Mutating a minibinder against Rickettsiales VirB9

A tyrosine near the C-terminus of the target, the P-type conjugative transfer protein VirB9 from Rickettsiales, lay against two helices of the starting minibinder, while a neighbouring target strand paired with a binder strand. All structures and outcomes described here were computed, not measured.

Target sequence: MKYYHKITLCLLALILPNLVSAEELHNPSQQGLKVDSRIKTFVYDESDIYKIVVHKGFQTSIELGSNEEVETISLGAPYAWTITPVGRRIFIKPHEENIHTNMSIITNKRSYQFEVLAKKPSNKIDDRLAYVVRFYYPSNNNNDQ

Starting binder sequence: MSFYTALYNAFAKQMREEQDGYEFPEPSDDVESAFLRLDEDGEPVDEVSVEEFLANPDETVAFVITTDGDQYNIIGTAAELLKAVDQ

Here is the predicted structure of the unmutated complex.
Amino acid sequence: MKYYHKITLCLLALILPNLVSAEELHNPSQQGLKVDSRIKTFVYDESDIYKIVVHKGFQTSIELGSNEEVETISLGAPYAWTITPVGRRIFIKPHEENIHTNMSIITNKRSYQFEVLAKKPSNKIDDRLAYVVRFYYPSNNNNDQ
Amino acid sequence: MSFYTALYNAFAKQMREEQDGYEFPEPSDDVESAFLRLDEDGEPVDEVSVEEFLANPDETVAFVITTDGDQYNIIGTAAELLKAVDQ
Repeated sequence: MKYYHKITLCLLALILPNLVSAEELHNPSQQGLKVDSRIKTFVYDESDIYKIVVHKGFQTSIELGSNEEVETISLGAPYAWTITPVGRRIFIKPHEENIHTNMSIITNKRSYQFEVLAKKPSNKIDDRLAYVVRFYYPSNNNNDQ
Repeated sequence: MSFYTALYNAFAKQMREEQDGYEFPEPSDDVESAFLRLDEDGEPVDEVSVEEFLANPDETVAFVITTDGDQYNIIGTAAELLKAVDQ
């Protein structure tokens, strides 16, 4: 009988039948779950369009994958933006607010499609500001990319 | 290991390998996570249960991870997030 209960530590974390809910690792009784993320990580998929919010006068960094080199950046309303590619990073800064446009980034490895909203910063820190945009690249068992 | 912990570990593994100077703590009681629905601006707003998450593979959600004073926001569809666990 000595092996039946020693797996409770890890298995309890995976399956929580006593708790009736799979979400019990967070406190569901706390009100107003507030997300403060200045780092957004998107799961990469070539068919996806990534929505990002940037703020007038603030720089947002878009970080691409390892050994990625930017070949083309295409942006609607280009006059309203400063775009600076540096290696696998692209720094963008809007000069105007209330802009809604698209952006395409084509690299030696991938293409990226963005929907970009430029907004006015508030008088206080807006916890929806995105200063860093990153990507998680799902493993491809075939290693084709 | 919980479903949330399995997702955290999958993302943390790749991000540790690709992000210089960026450390992810091991899963512990101080690591909290949830799935959140996105509003029209792409910001996380309302919690989504695991059952609802699994039932809607094409819905885009945020997997939010809170660690020692840091918060990470991993955004994708349920199908995309589950690929991260598949090795």

That tyrosine was Tyr136, and the pairing ran through the target's Thr41 and Val43. Each candidate was made from, and compared with, the best design so far, called the incumbent. Below, mutated residues belong to the binder and their contact partners to the target.

The first candidate, I75V, shortened a strand residue that packed against Lys40 and Phe42 and made backbone hydrogen bonds with Thr41 and Val43. Once it was introduced, the predicted interaction weakened, and it was discarded. No reliable pose emerged; valine may have been too short to support the pairing.

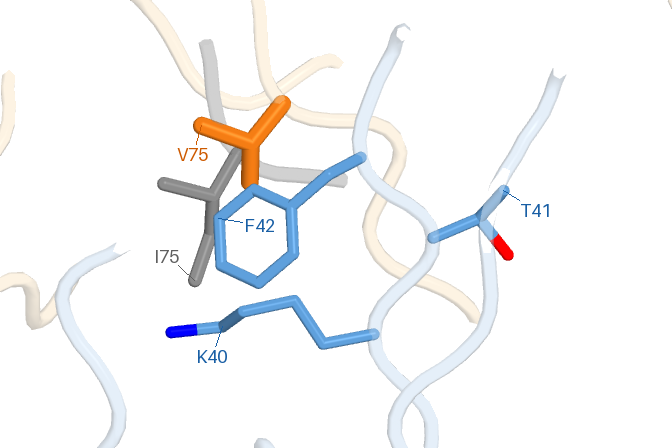
I75V beside target Lys40, Thr41 and Phe42, with the old side chain gray, the new one orange and target residues blue. These views use one predicted model apiece and draw its polar contacts as dashes; the description keeps to bonds found in a majority of the models.

S2T altered a loop serine near the binder's N-terminus that rested on Leu25. The change hurt predicted binding severely and was dropped. The complex could not be modelled with confidence, and the original contact does not explain so large a loss.

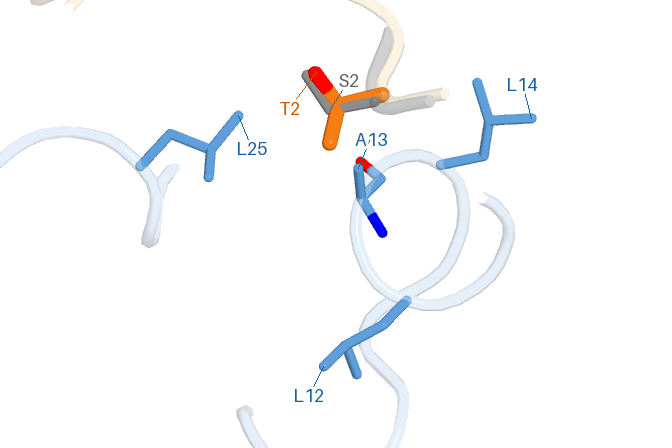
S2T laid onto the earlier pose, with target Leu12, Ala13, Leu14 and Leu25.

A78G removed a methyl group in the third helix that had no consistent partner. It did not appreciably alter the computed affinity, so alanine stayed. Glycine was equally detached, and as the pose moved, contacts gained elsewhere apparently offset those lost.

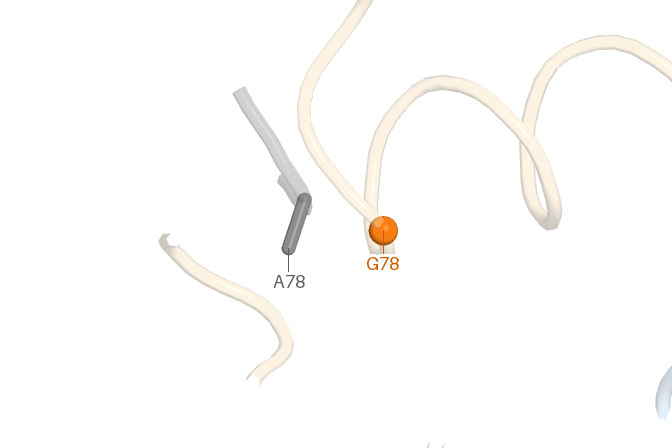
A78G, with no target residue close enough to draw.

The next candidate combined V64L, at a strand residue touching Val35, with I75T, at the isoleucine lying on Lys40 and Phe42. The modelled hold on the target was looser, and neither was kept. No dependable pose was found. The result was consistent with a need for isoleucine's bulk at position 75, although the two effects could not be separated.

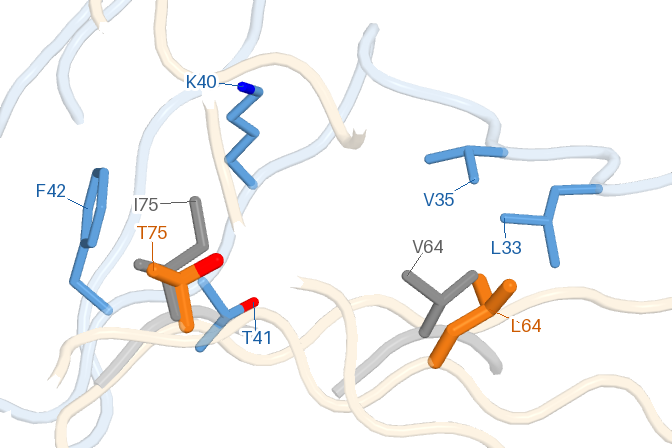
V64L and I75T with target Leu33, Val35, Lys40, Thr41 and Phe42.

E80Q neutralised a third-helix glutamate that packed on Val43 close to the acidic Asp45 and Asp48. Predicted affinity afterwards stood above that of the incumbent, which this candidate replaced. In an adjusted pose, glutamine kept the Val43 contact and hydrogen-bonded to Asp48, while binder Gln14 gained a bond to Tyr136. Exchanging charge repulsion for a hydrogen-bond donor was the likely benefit.

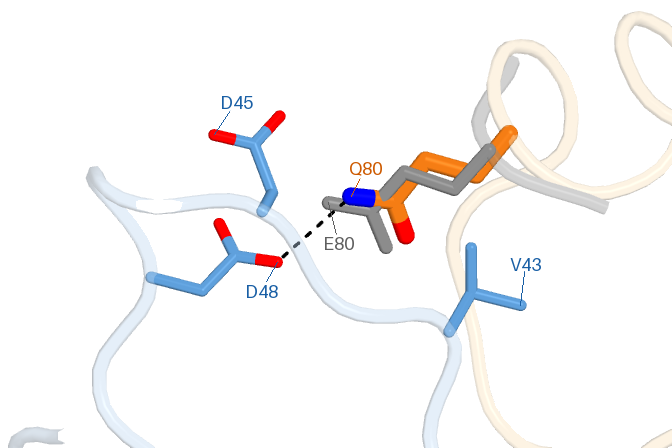
E80Q with target Val43, Asp45 and Asp48.

Q87R replaced the binder's last residue, which lay against Ser139. With arginine introduced, the predicted interaction persisted essentially unaltered, and glutamine remained. Arginine found no steady partner, suggesting that this terminal contact mattered little.

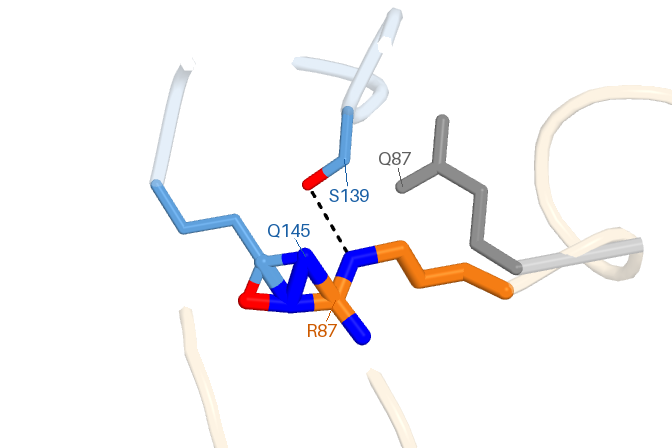
Q87R with target Ser139 and Gln145, the old binder laid onto the new pose.

Q80R placed a positive charge where glutamine touched Val43 and bonded to Asp48. The change was neutral for computed binding and was not adopted. The pose shifted, and arginine, still on Val43, formed salt bridges with Asp45 and Asp48 and a hydrogen bond with Ser47. Exposed salt bridges often barely repay the cost of displacing water, so a neutral donor may have sufficed.

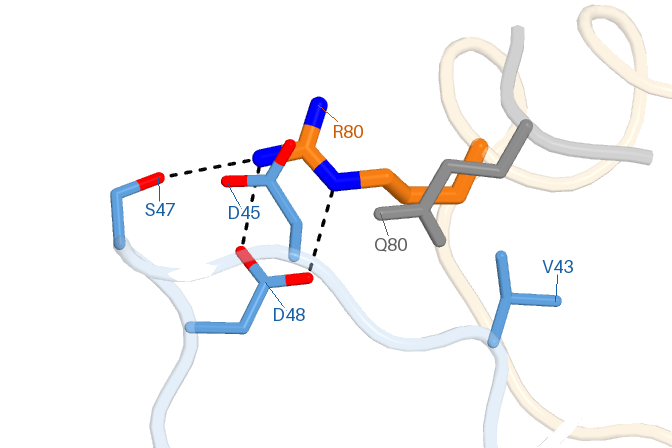
Q80R with target Val43, Asp45, Ser47 and Asp48.

Q19Y changed a loop glutamine that by then packed on Tyr136 and Tyr137 and bonded to the latter's backbone. It increased the binder's predicted affinity and entered the incumbent. Tyrosine lay against Glu63, Arg88 and Arg134 and hydrogen-bonded to the backbones of Glu63 and Phe135, and the shifted pose brought binder Met15 onto Thr41 and Arg134. A rigid ring with a polar tip probably suited this recess among long, charged side chains.

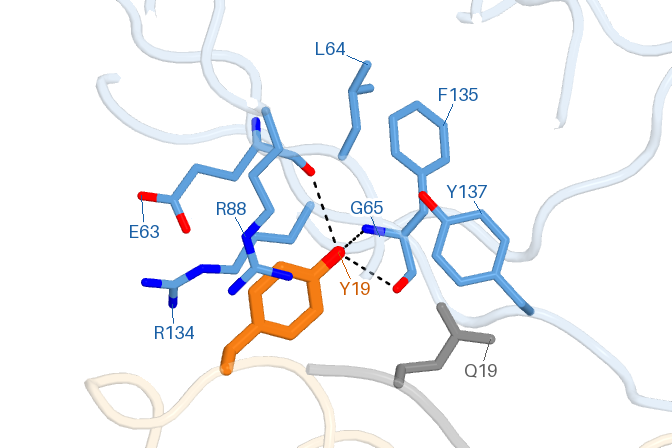
Q19Y with target Glu63, Arg88, Arg134, Phe135 and neighbours, the old binder laid onto the new pose.

I74L moved the branch point of a strand side chain that touched only Thr41. The modelled hold became tighter, and the mutation was carried forward. Leucine reached Val43 and Tyr136 as well as Thr41, plausibly filling the hydrophobic patch better, although the accompanying shift cost binder Met15 its Arg134 contact and binder Asn73 its bond to the Ile39 backbone.

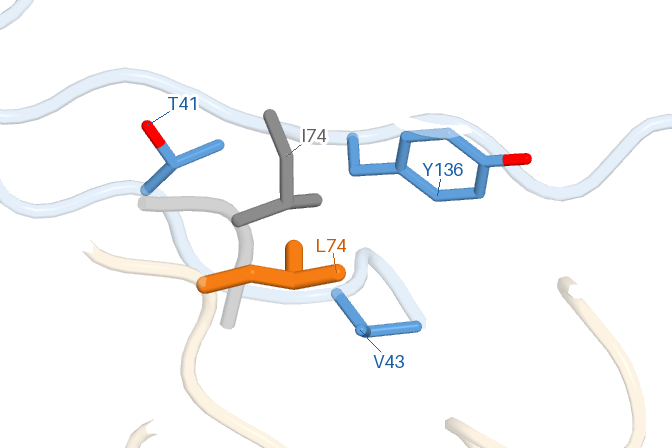
I74L with target Thr41, Val43 and Tyr136.

N73Q and A84I came together: the strand asparagine packed on Lys40 and paired with the Thr41 backbone, and the third-helix alanine touched Tyr136. Predicted affinity stood above the incumbent's, and both were retained. In the new pose, Gln73 extended the backbone pairing to Ile39, and Ile84 covered Val43 as well as Tyr136. Longer pairing, fuller packing or both could have been responsible.

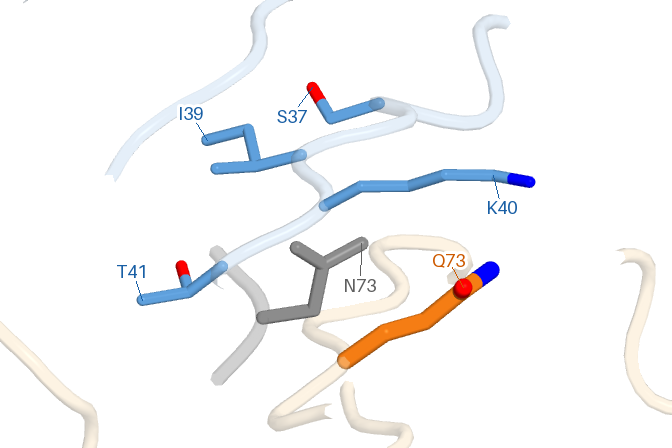
N73Q with target Ser37, Ile39, Lys40 and Thr41.

Q80F put an aromatic ring in place of the glutamine contacting Val43 and Asp48. Once it was introduced, the computed interaction weakened, so glutamine stayed. Phenylalanine kept the packing but lost the hydrogen bond. Taken with glutamate, glutamine and arginine, this suggested that the acidic patch preferred a donor.

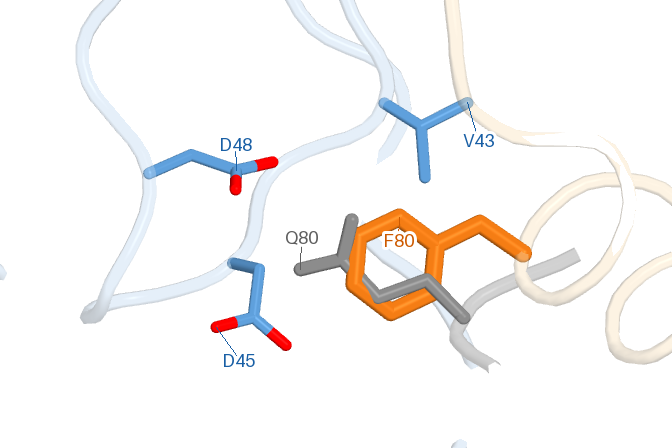
Q80F with target Val43, Asp45 and Asp48.

D70K reversed the charge of a strand residue resting on Ser37. The change was about neutral for predicted binding and was set aside. The pose moved and lysine merely grazed Val35, so charge here seemed unimportant.

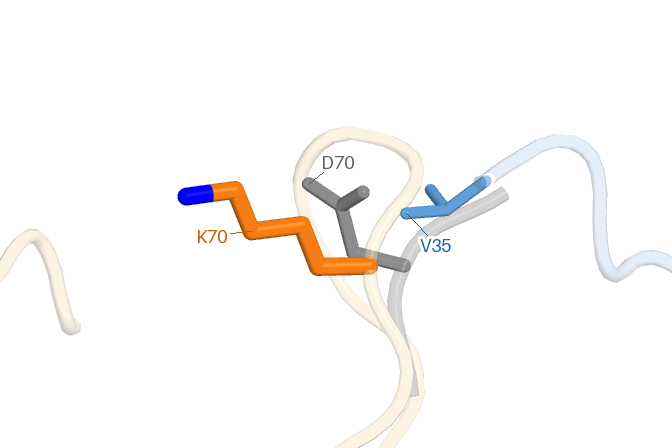
D70K with target Val35, the old binder laid onto the new pose.

M15Q made polar a first-helix residue that packed on Thr41 and Tyr136. It left the modelled affinity much as it was, and methionine was kept. Glutamine bonded to the Phe135 backbone, while the pose shifted, drawing binder Leu74 off Val43 and Tyr136 and binder Ile84 off Val43. The new bond may have compensated for the lost packing.

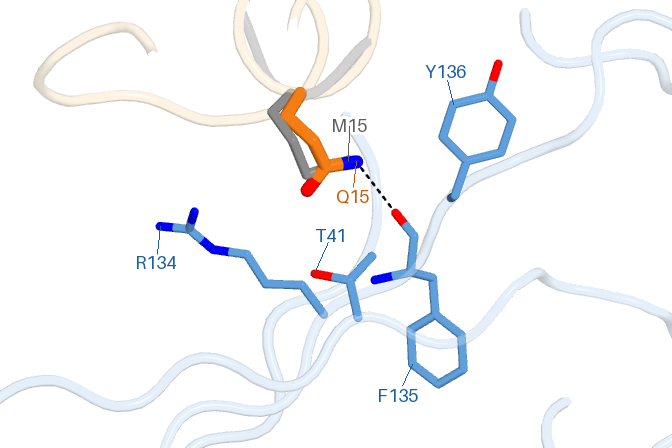
M15Q with target Thr41, Arg134, Phe135 and Tyr136, the old binder laid onto the new pose.

G76W substituted the largest side chain for a strand glycine that only brushed Val43. The predicted hold was far looser, and the candidate was rejected. No credible pose remained, perhaps because tryptophan crowded the paired strands or disturbed the binder's fold.

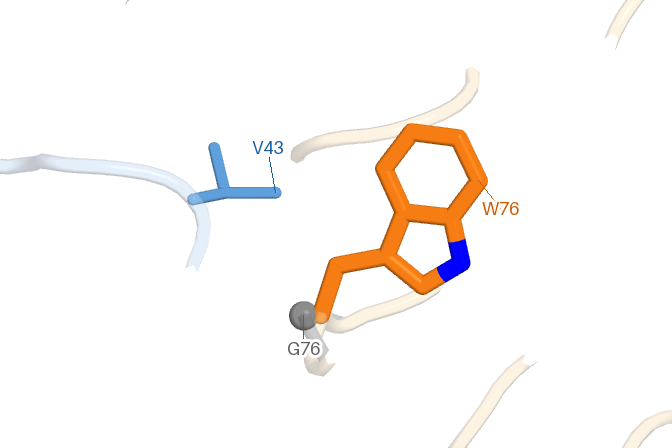
G76W laid onto the earlier pose, with target Val43.

G69R altered a loop glycine in glancing contact with Val35, Asp36 and Ser37. Computed affinity stood level with that of the incumbent, which was unchanged. Arginine bonded to Arg38 only through its own backbone, so its side chain apparently added little.

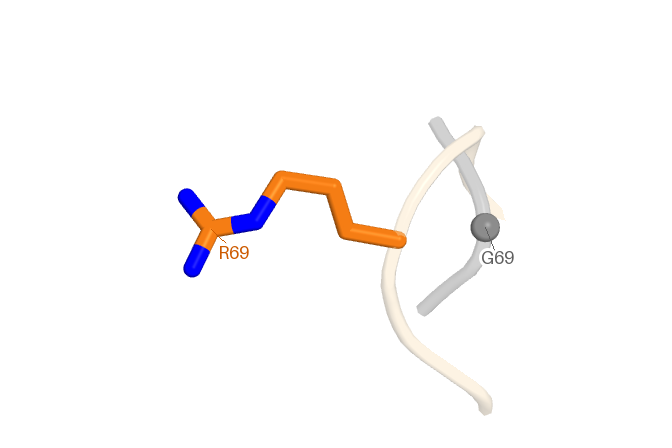
G69R, the old binder laid onto the new pose, with no target residue close enough to draw.

Q14Y replaced a first-helix glutamine that packed on Tyr136 and Tyr137 and bonded to the Tyr137 backbone. The predicted interaction persisted at about the same strength, and the mutation was not taken up. Tyrosine packed on Phe135 and Tyr136 and bonded to the Phe135 and Tyr137 backbones. In the shifted pose binder Glu18 gained a salt bridge with Arg88, but binder Met15 left Thr41 and Tyr136 for Arg134, and binder Leu74 left Val43. These exchanges probably cancelled.

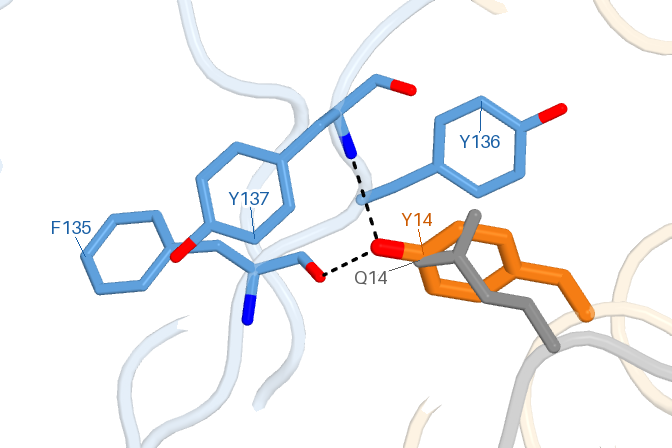
Q14Y with target Phe135, Tyr136 and Tyr137.

E40M changed a loop glutamate whose backbone bonded to Lys51. The change was neutral for modelled binding and was not kept. The bond, which needed no particular side chain, survived a shift that parted binder Ile84 from Val43.

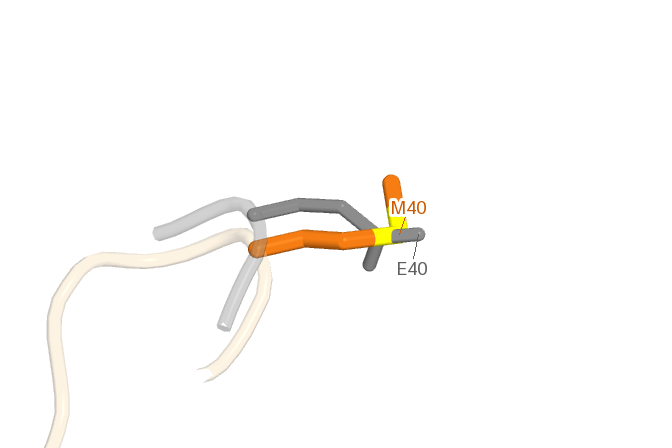
E40M, with no target residue close enough to draw.

The best design overall carried Q19Y, N73Q, I74L, E80Q and A84I. Its predicted binding was far better than that of the start, and its interface was modelled with confidence.

Final binder sequence: MSFYTALYNAFAKQMREEYDGYEFPEPSDDVESAFLRLDEDGEPVDEVSVEEFLANPDETVAFVITTDGDQYQLIGTAAQLLKIVDQ

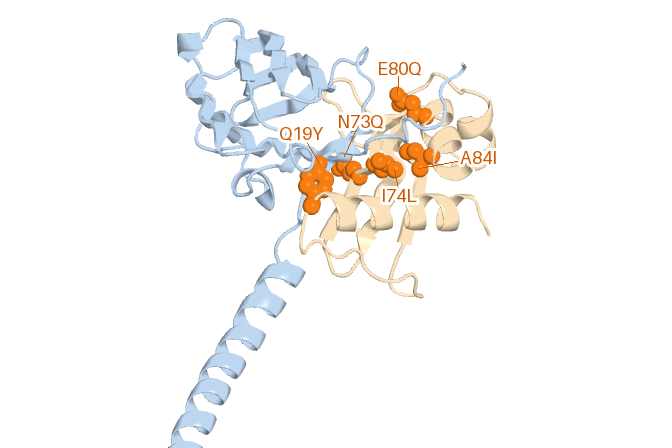
The final complex, with the target pale blue, the binder pale orange and side chains differing from the start as orange spheres.

Taken together, the predictions favoured a binder strand paired with the target's backbone from Ser37 to Val43, with isoleucine at binder position 75 covering Lys40 and Phe42. They favoured leucine at 74 against the target's Thr41, Val43 and Tyr136, and glutamine at 73 with isoleucine at 84, though only as a pair. Around this core they preferred tyrosine at 19, among the target's Glu63, Arg88 and Arg134, and a hydrogen-bond donor, glutamine or arginine, at 80 facing the target's Asp48. They disfavoured an acidic or purely hydrophobic residue at 80, a smaller side chain at 75, tryptophan at 76 and, for unclear reasons, threonine at 2. Added positive charge at the peripheral binder positions 69, 70 and 87 brought no predicted gain.